Nanobody variants against the bacterial protein McrC

McrC is the nuclease subunit of the bacterial McrBC restriction system, and the chain used here may be only one domain of it. All structures and binding outcomes below were predicted by computation, and none came from an assay.

Target sequence: MTTEEGDLTLSSFIDDMRMHKLFEKFILEFYKKEYPQIKVHSPRIDWALDDSNAIMLPVMQSDITLTKGNQTLIIDAKYYSRILQGYRSHSSLRSGHLYQIFTYVKNKSLEFKETQQQVSGMLLYAKTTEELQPDIVYGMSGNKIGIKSLDLNQEFPYIVNQLHTIVAEHFPLY

Starting nanobody: DVQLQESGGGLVQAGGSLRLSCAASGSVLSFAAMGWWRQAPGKEREFVARIINNGKIELADSVKGRFTISIDSAENTLALQMNRLKPEDTAVYYCFAFRGRDYWGQGTQVTVSS

The site was a target helix bearing N161, H164, T165, A168 and E169, flanked by the loop residues Y35, L173 and Y174. All three CDRs of the 114-residue nanobody reached it, as did part of the framework. Numbering runs sequentially along each chain and follows no antibody scheme. Every swap was in the binder, and each variant was compared with the parent sequence, the best design up to that point.

1. The first variant combined A to P at position 32 in CDR1 with R to Q at position 99 in CDR3. A32 had made a backbone hydrogen bond to target N161 and rested on H164, while R99 only grazed those two residues. The modelled interaction got stronger, and both swaps were kept. P32 lay across target N161, H164 and T165, Q99 hydrogen-bonded to N161, and binder N53 gained a bond to T165. These gains may have outweighed the loss of backbone bonds from binder positions 32 and 100, though neither swap could be credited alone.

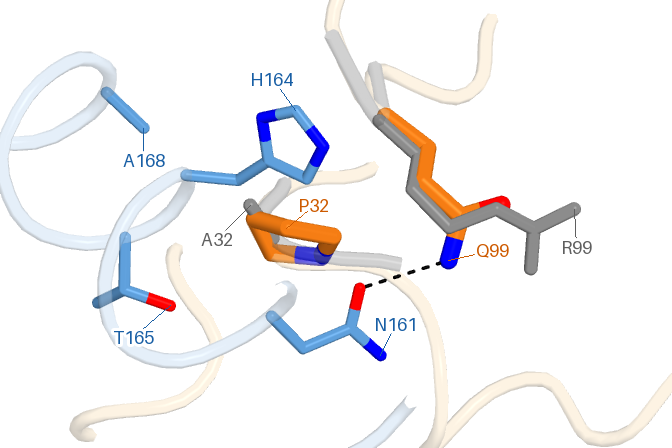
A to P at position 32 and R to Q at position 99 beside target N161, H164, T165 and A168, with old side chains gray, new ones orange and target residues blue. In every panel, a dashed line is a polar contact in that particular model; only those that persist from model to model count as bonds in the text.

2. Next came L to S at position 29, which had no steady target contact, and Q to R at position 99, which had bonded to target N161. Predicted binding was about the same, so the parent sequence stayed. S29 made no lasting contact either, R99 leaned on target H164, and binder K56 formed a salt bridge with target E169. Glutamine at 99 therefore seemed dispensable.

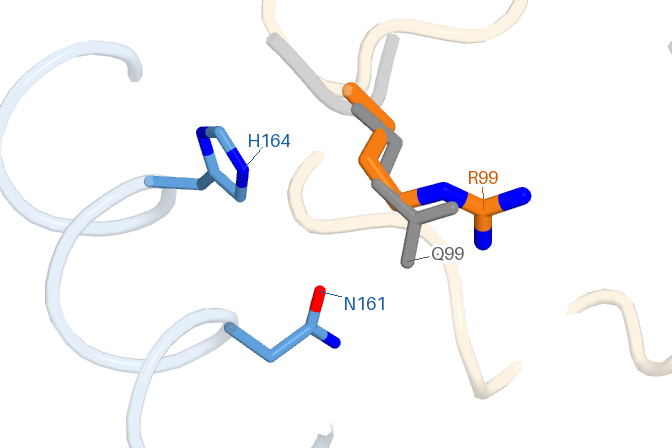
Q to R at position 99, with target N161 and H164.

3. P to V at position 32 replaced the ring lying on target N161, H164 and T165. This weakened the modelled interaction and was dropped. Valine touched the same three residues, but binder N53 lost its packing on target T165, as did binder F98 on target A168. Proline's constrained backbone may have helped seat the neighbouring loops.

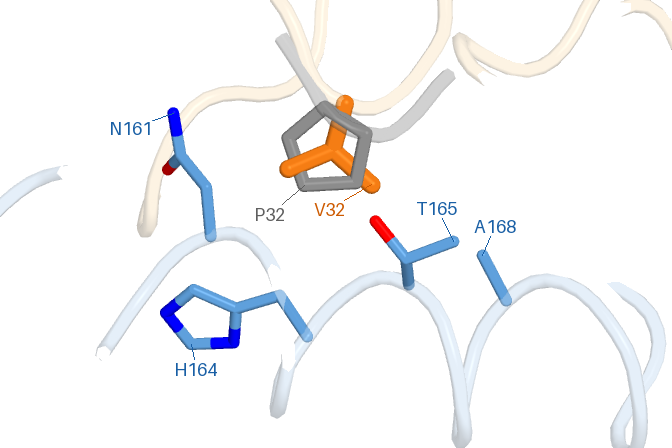
P to V at position 32, with target N161, H164, T165 and A168.

4. I to G at position 52 in CDR2 was paired with G to P at position 100 in CDR3. I52 had rested against target E169, and G100 had brushed E34, Y35, Q37 and H164. The modelled interaction became far weaker, and neither swap was kept. No reliable binding pose emerged. Removing a packing side chain or stiffening a flexible glycine could each have been responsible.

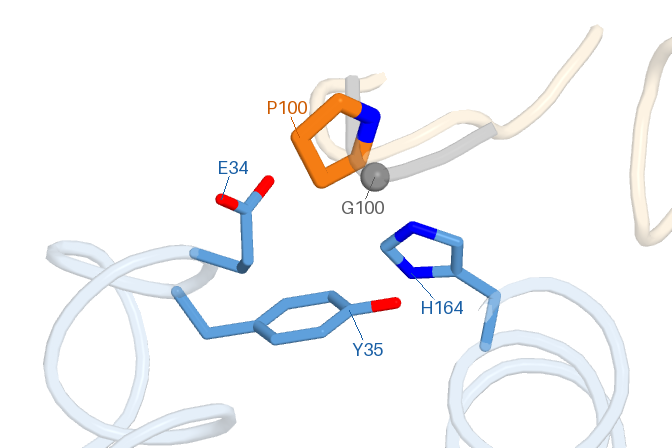
G to P at position 100, with target E34, Y35 and H164.

5. With P to L at position 32, a longer side chain replaced the proline on target N161, H164 and T165. Predicted binding fell sharply, leaving the parent sequence in place. The variant could not be placed with confidence, perhaps because leucine fitted the helix surface poorly and lacked proline's restraint on the loop.

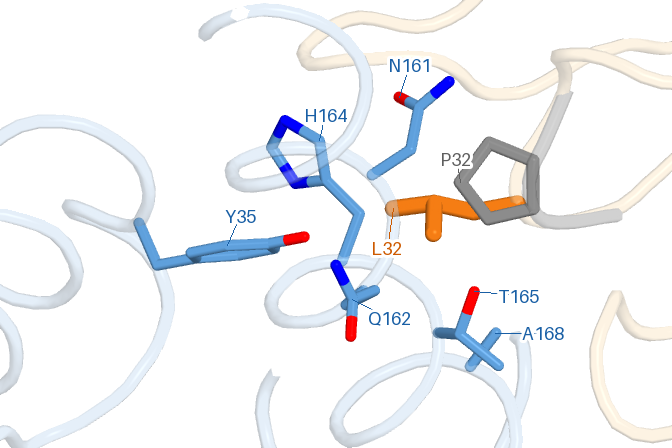
P to L at position 32, laid onto the earlier design's pose, with target Y35, N161, Q162, H164, T165 and A168.

6. R to K at position 50 changed a CDR2 residue that hydrogen-bonded to the backbone of target A168. The result was a stronger modelled interaction, and this variant became the parent sequence. Lysine kept the bond, while binder F96 gained contact with target L173 and binder W104 with Y174. The slimmer charged group probably let this target loop settle closer to the binder's aromatic residues.

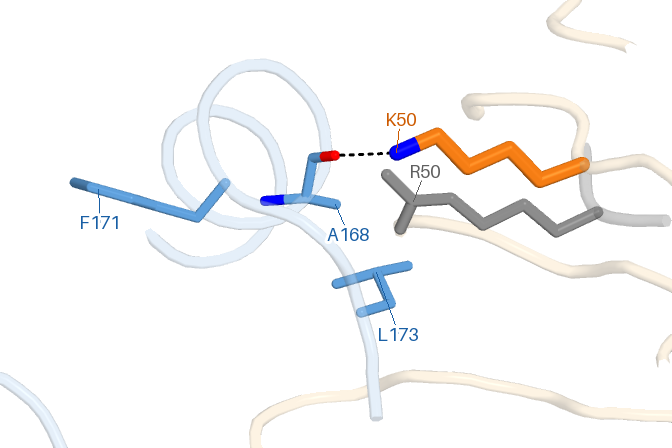
R to K at position 50, with target A168, F171 and L173.

7. Two CDR3 swaps came together, F to M at position 98 and Q to D at position 99. F98 had packed against target Y35, H164, V167, A168 and L173, and Q99 had bonded to N161. The modelled interaction was much weaker, and the pair was discarded. M98 lost H164 and V167, D99 made a backbone bond to H164, and binder P32 slipped off target T165. A flexible methionine may have filled the hydrophobic patch less well than a flat ring, though that swap was not tested alone.

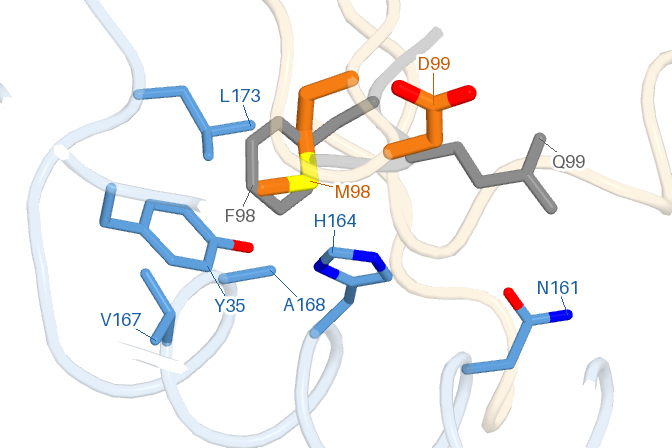
F to M at position 98 and Q to D at position 99, with target Y35, N161, H164, V167, A168 and L173.

8. This variant carried S to D at position 30 and G to S at position 100. The backbone of S30 had bonded to target N161, while G100 lightly touched Y35 and H164. Predicted binding dropped steeply, so the parent sequence remained. S100 gained a backbone bond to target Q37, but D30 only skimmed N161. Binder Q99 also lost its bond to N161, and binder W37 lost target L173. The whole pose may have shifted, through either swap.

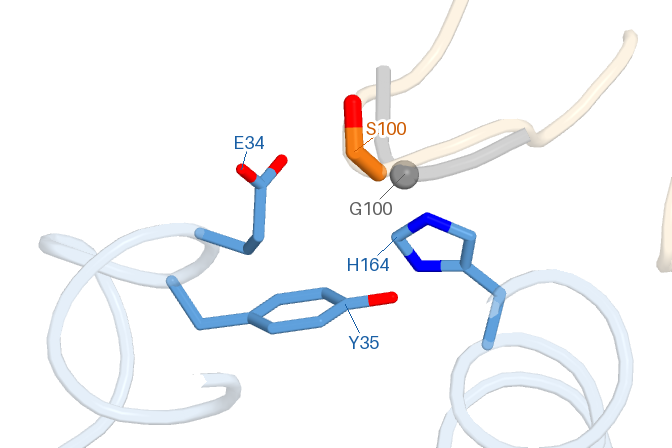
G to S at position 100, with target E34, Y35 and H164.

9. I to H at position 52 accompanied G to L at position 100. In the parent sequence, I52 rested on target A168 and G100 grazed Y35 and H164. A far weaker modelled interaction followed, and both swaps were dropped. With no dependable pose, the effect of a polar ring at 52 could not be separated from that of added bulk at 100.

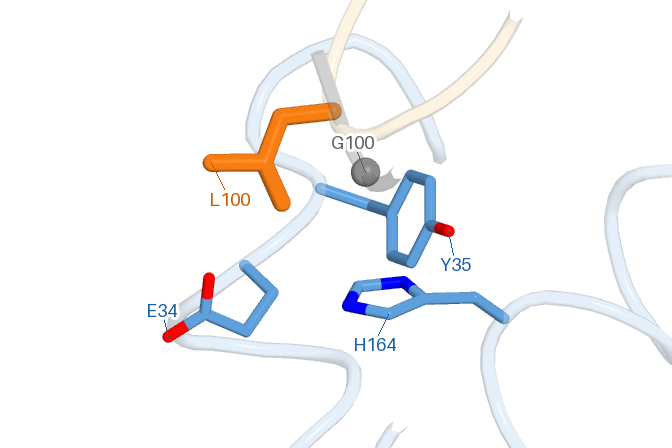
G to L at position 100, with target E34, Y35 and H164.

10. K to L at position 50 was tried with F to M at position 96. K50 had bonded to the backbone of target A168, and F96 had packed on L173. The modelled interaction was essentially unchanged, and the parent sequence was retained. L50 now lay against L173, which M96 hardly reached. Binder F47 and E58 picked up target Y174, while binder W37 and W104 lost their contacts with that loop. The gains and losses apparently balanced.

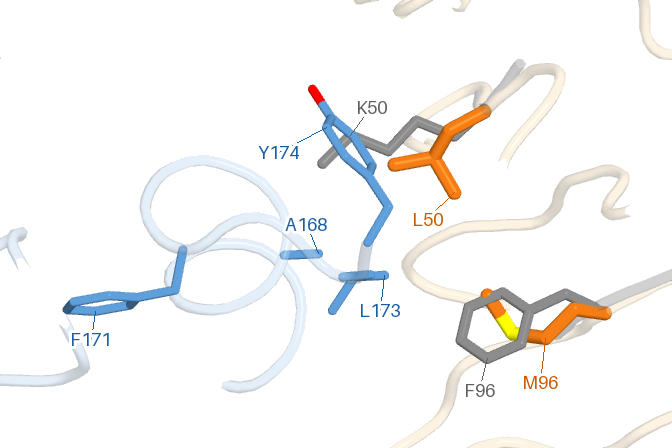
K to L at position 50 and F to M at position 96, with target A168, F171, L173 and Y174.

11. D to P at position 102 altered a CDR3 residue in only glancing contact with target Y174. Predicted binding got weaker, and the swap was not kept. Proline did pack against Y174, so the contacts did not explain the loss.

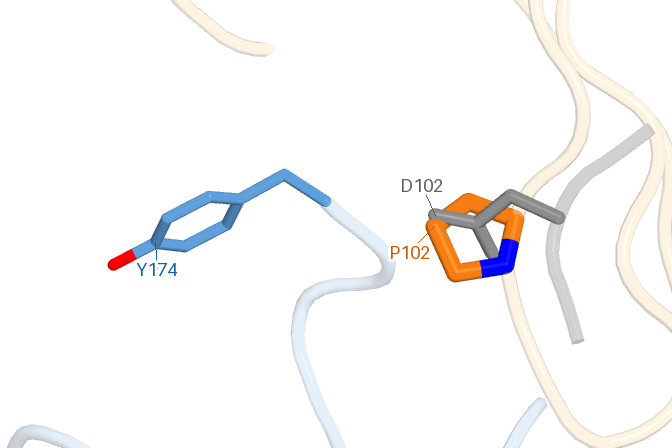
D to P at position 102, with target Y174.

12. N to S at position 53 was combined with Q to D at position 99. N53 had hydrogen-bonded to target T165, and Q99 to N161. The modelled interaction strengthened, making this the new parent sequence. S53 preserved the T165 bond with a shorter side chain, D99 bonded through its backbone to target H164, and binder K50 added a bond to the backbone of target F171. The credit could not be divided, but the tolerance of D99 here pointed to M98 as the likelier problem in variant 7.

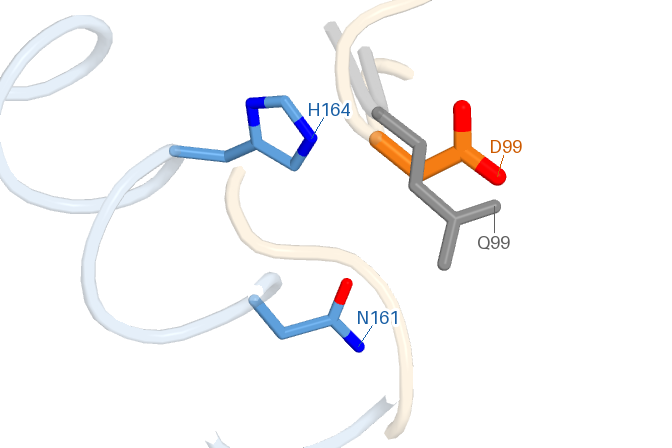
Q to D at position 99, with target N161 and H164.

13. G to T at position 100 put a branched side chain where glycine had brushed target Y35 and H164. The modelled interaction weakened greatly, and the parent sequence stood. No convincing pose was found. As a lone swap, it suggested that this position had little spare room or needed a backbone shape that favors glycine.

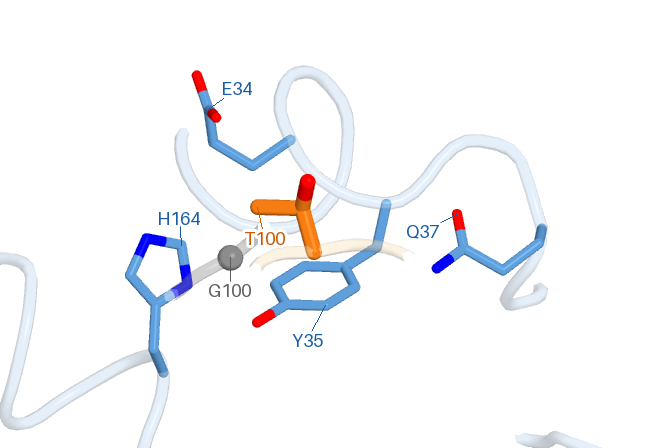
G to T at position 100, with target E34, Y35, Q37 and H164.

14. P to F at position 32 came with F to L at position 96. P32 had covered target N161, H164 and T165, and F96 had lain on L173. Predicted binding was far weaker, and neither swap was carried forward. L96 still reached L173, but F32 missed T165. Binder S30 and D99 lost their backbone bonds to target N161 and H164, and binder R45 lost target Y174. The earlier single swaps at 32 made the loss of proline a plausible cause, without clearing L96.

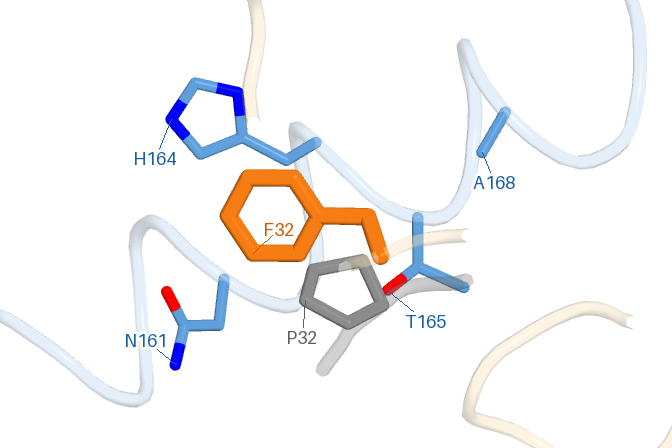
P to F at position 32, with target N161, H164, T165 and A168.

15. G to F at position 100 introduced an aromatic ring at the glycine that skimmed target Y35 and H164. Here the modelled interaction got much weaker, and the swap was dropped. There was no trustworthy pose. Every variant that replaced G100 had fared far worse, even with serine, which fitted a need for glycine's small size or backbone freedom.

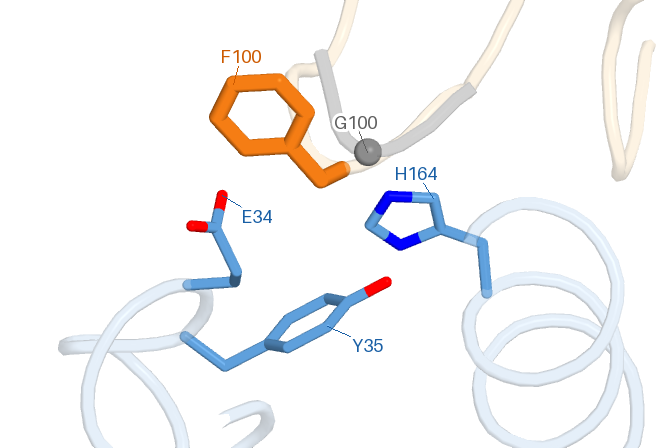
G to F at position 100, with target E34, Y35 and H164.

The best design was variant 12, which differed from the start by P32, K50, S53 and D99. Its predicted binding was far stronger than that of the starting nanobody, and its interface was modelled with confidence.

Final nanobody: DVQLQESGGGLVQAGGSLRLSCAASGSVLSFPAMGWWRQAPGKEREFVAKIISNGKIELADSVKGRFTISIDSAENTLALQMNRLKPEDTAVYYCFAFDGRDYWGQGTQVTVSS

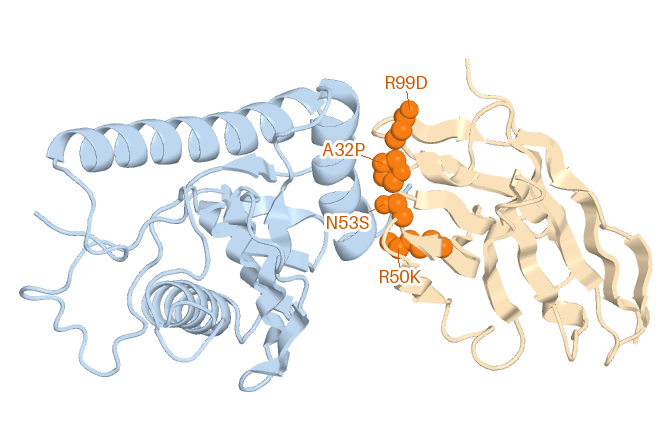
The whole final complex, with the target pale blue, the binder pale orange and the side chains that differ from the start as orange spheres.

Along the target helix, the predictions favored a compact, rigid proline at binder position 32, lying over N161, H164 and T165. Hydrogen bonds surrounded it, from the backbones of binder S30 and D99 to target N161 and H164, and from a small polar residue at binder 53 to target T165. Binder I52 packed on target A168 and E169, and binder N54 and K56 met that glutamate with a hydrogen bond and a salt bridge.

At binder position 50, the predictions preferred lysine to arginine for reaching the backbone of target A168 and F171, although leucine was tolerated alongside M96. The hydrophobic part of the site appeared to suit aromatic rings, with binder F98 against target Y35, H164, A168 and L173. Binder W37, F96 and W104, helped by R45, covered target L173 and Y174.

The predictions argued most clearly against replacing binder G100 or P32, and against proline at 102. Changes at binder 30, 52 and 98 also looked risky, though each was seen only alongside another swap.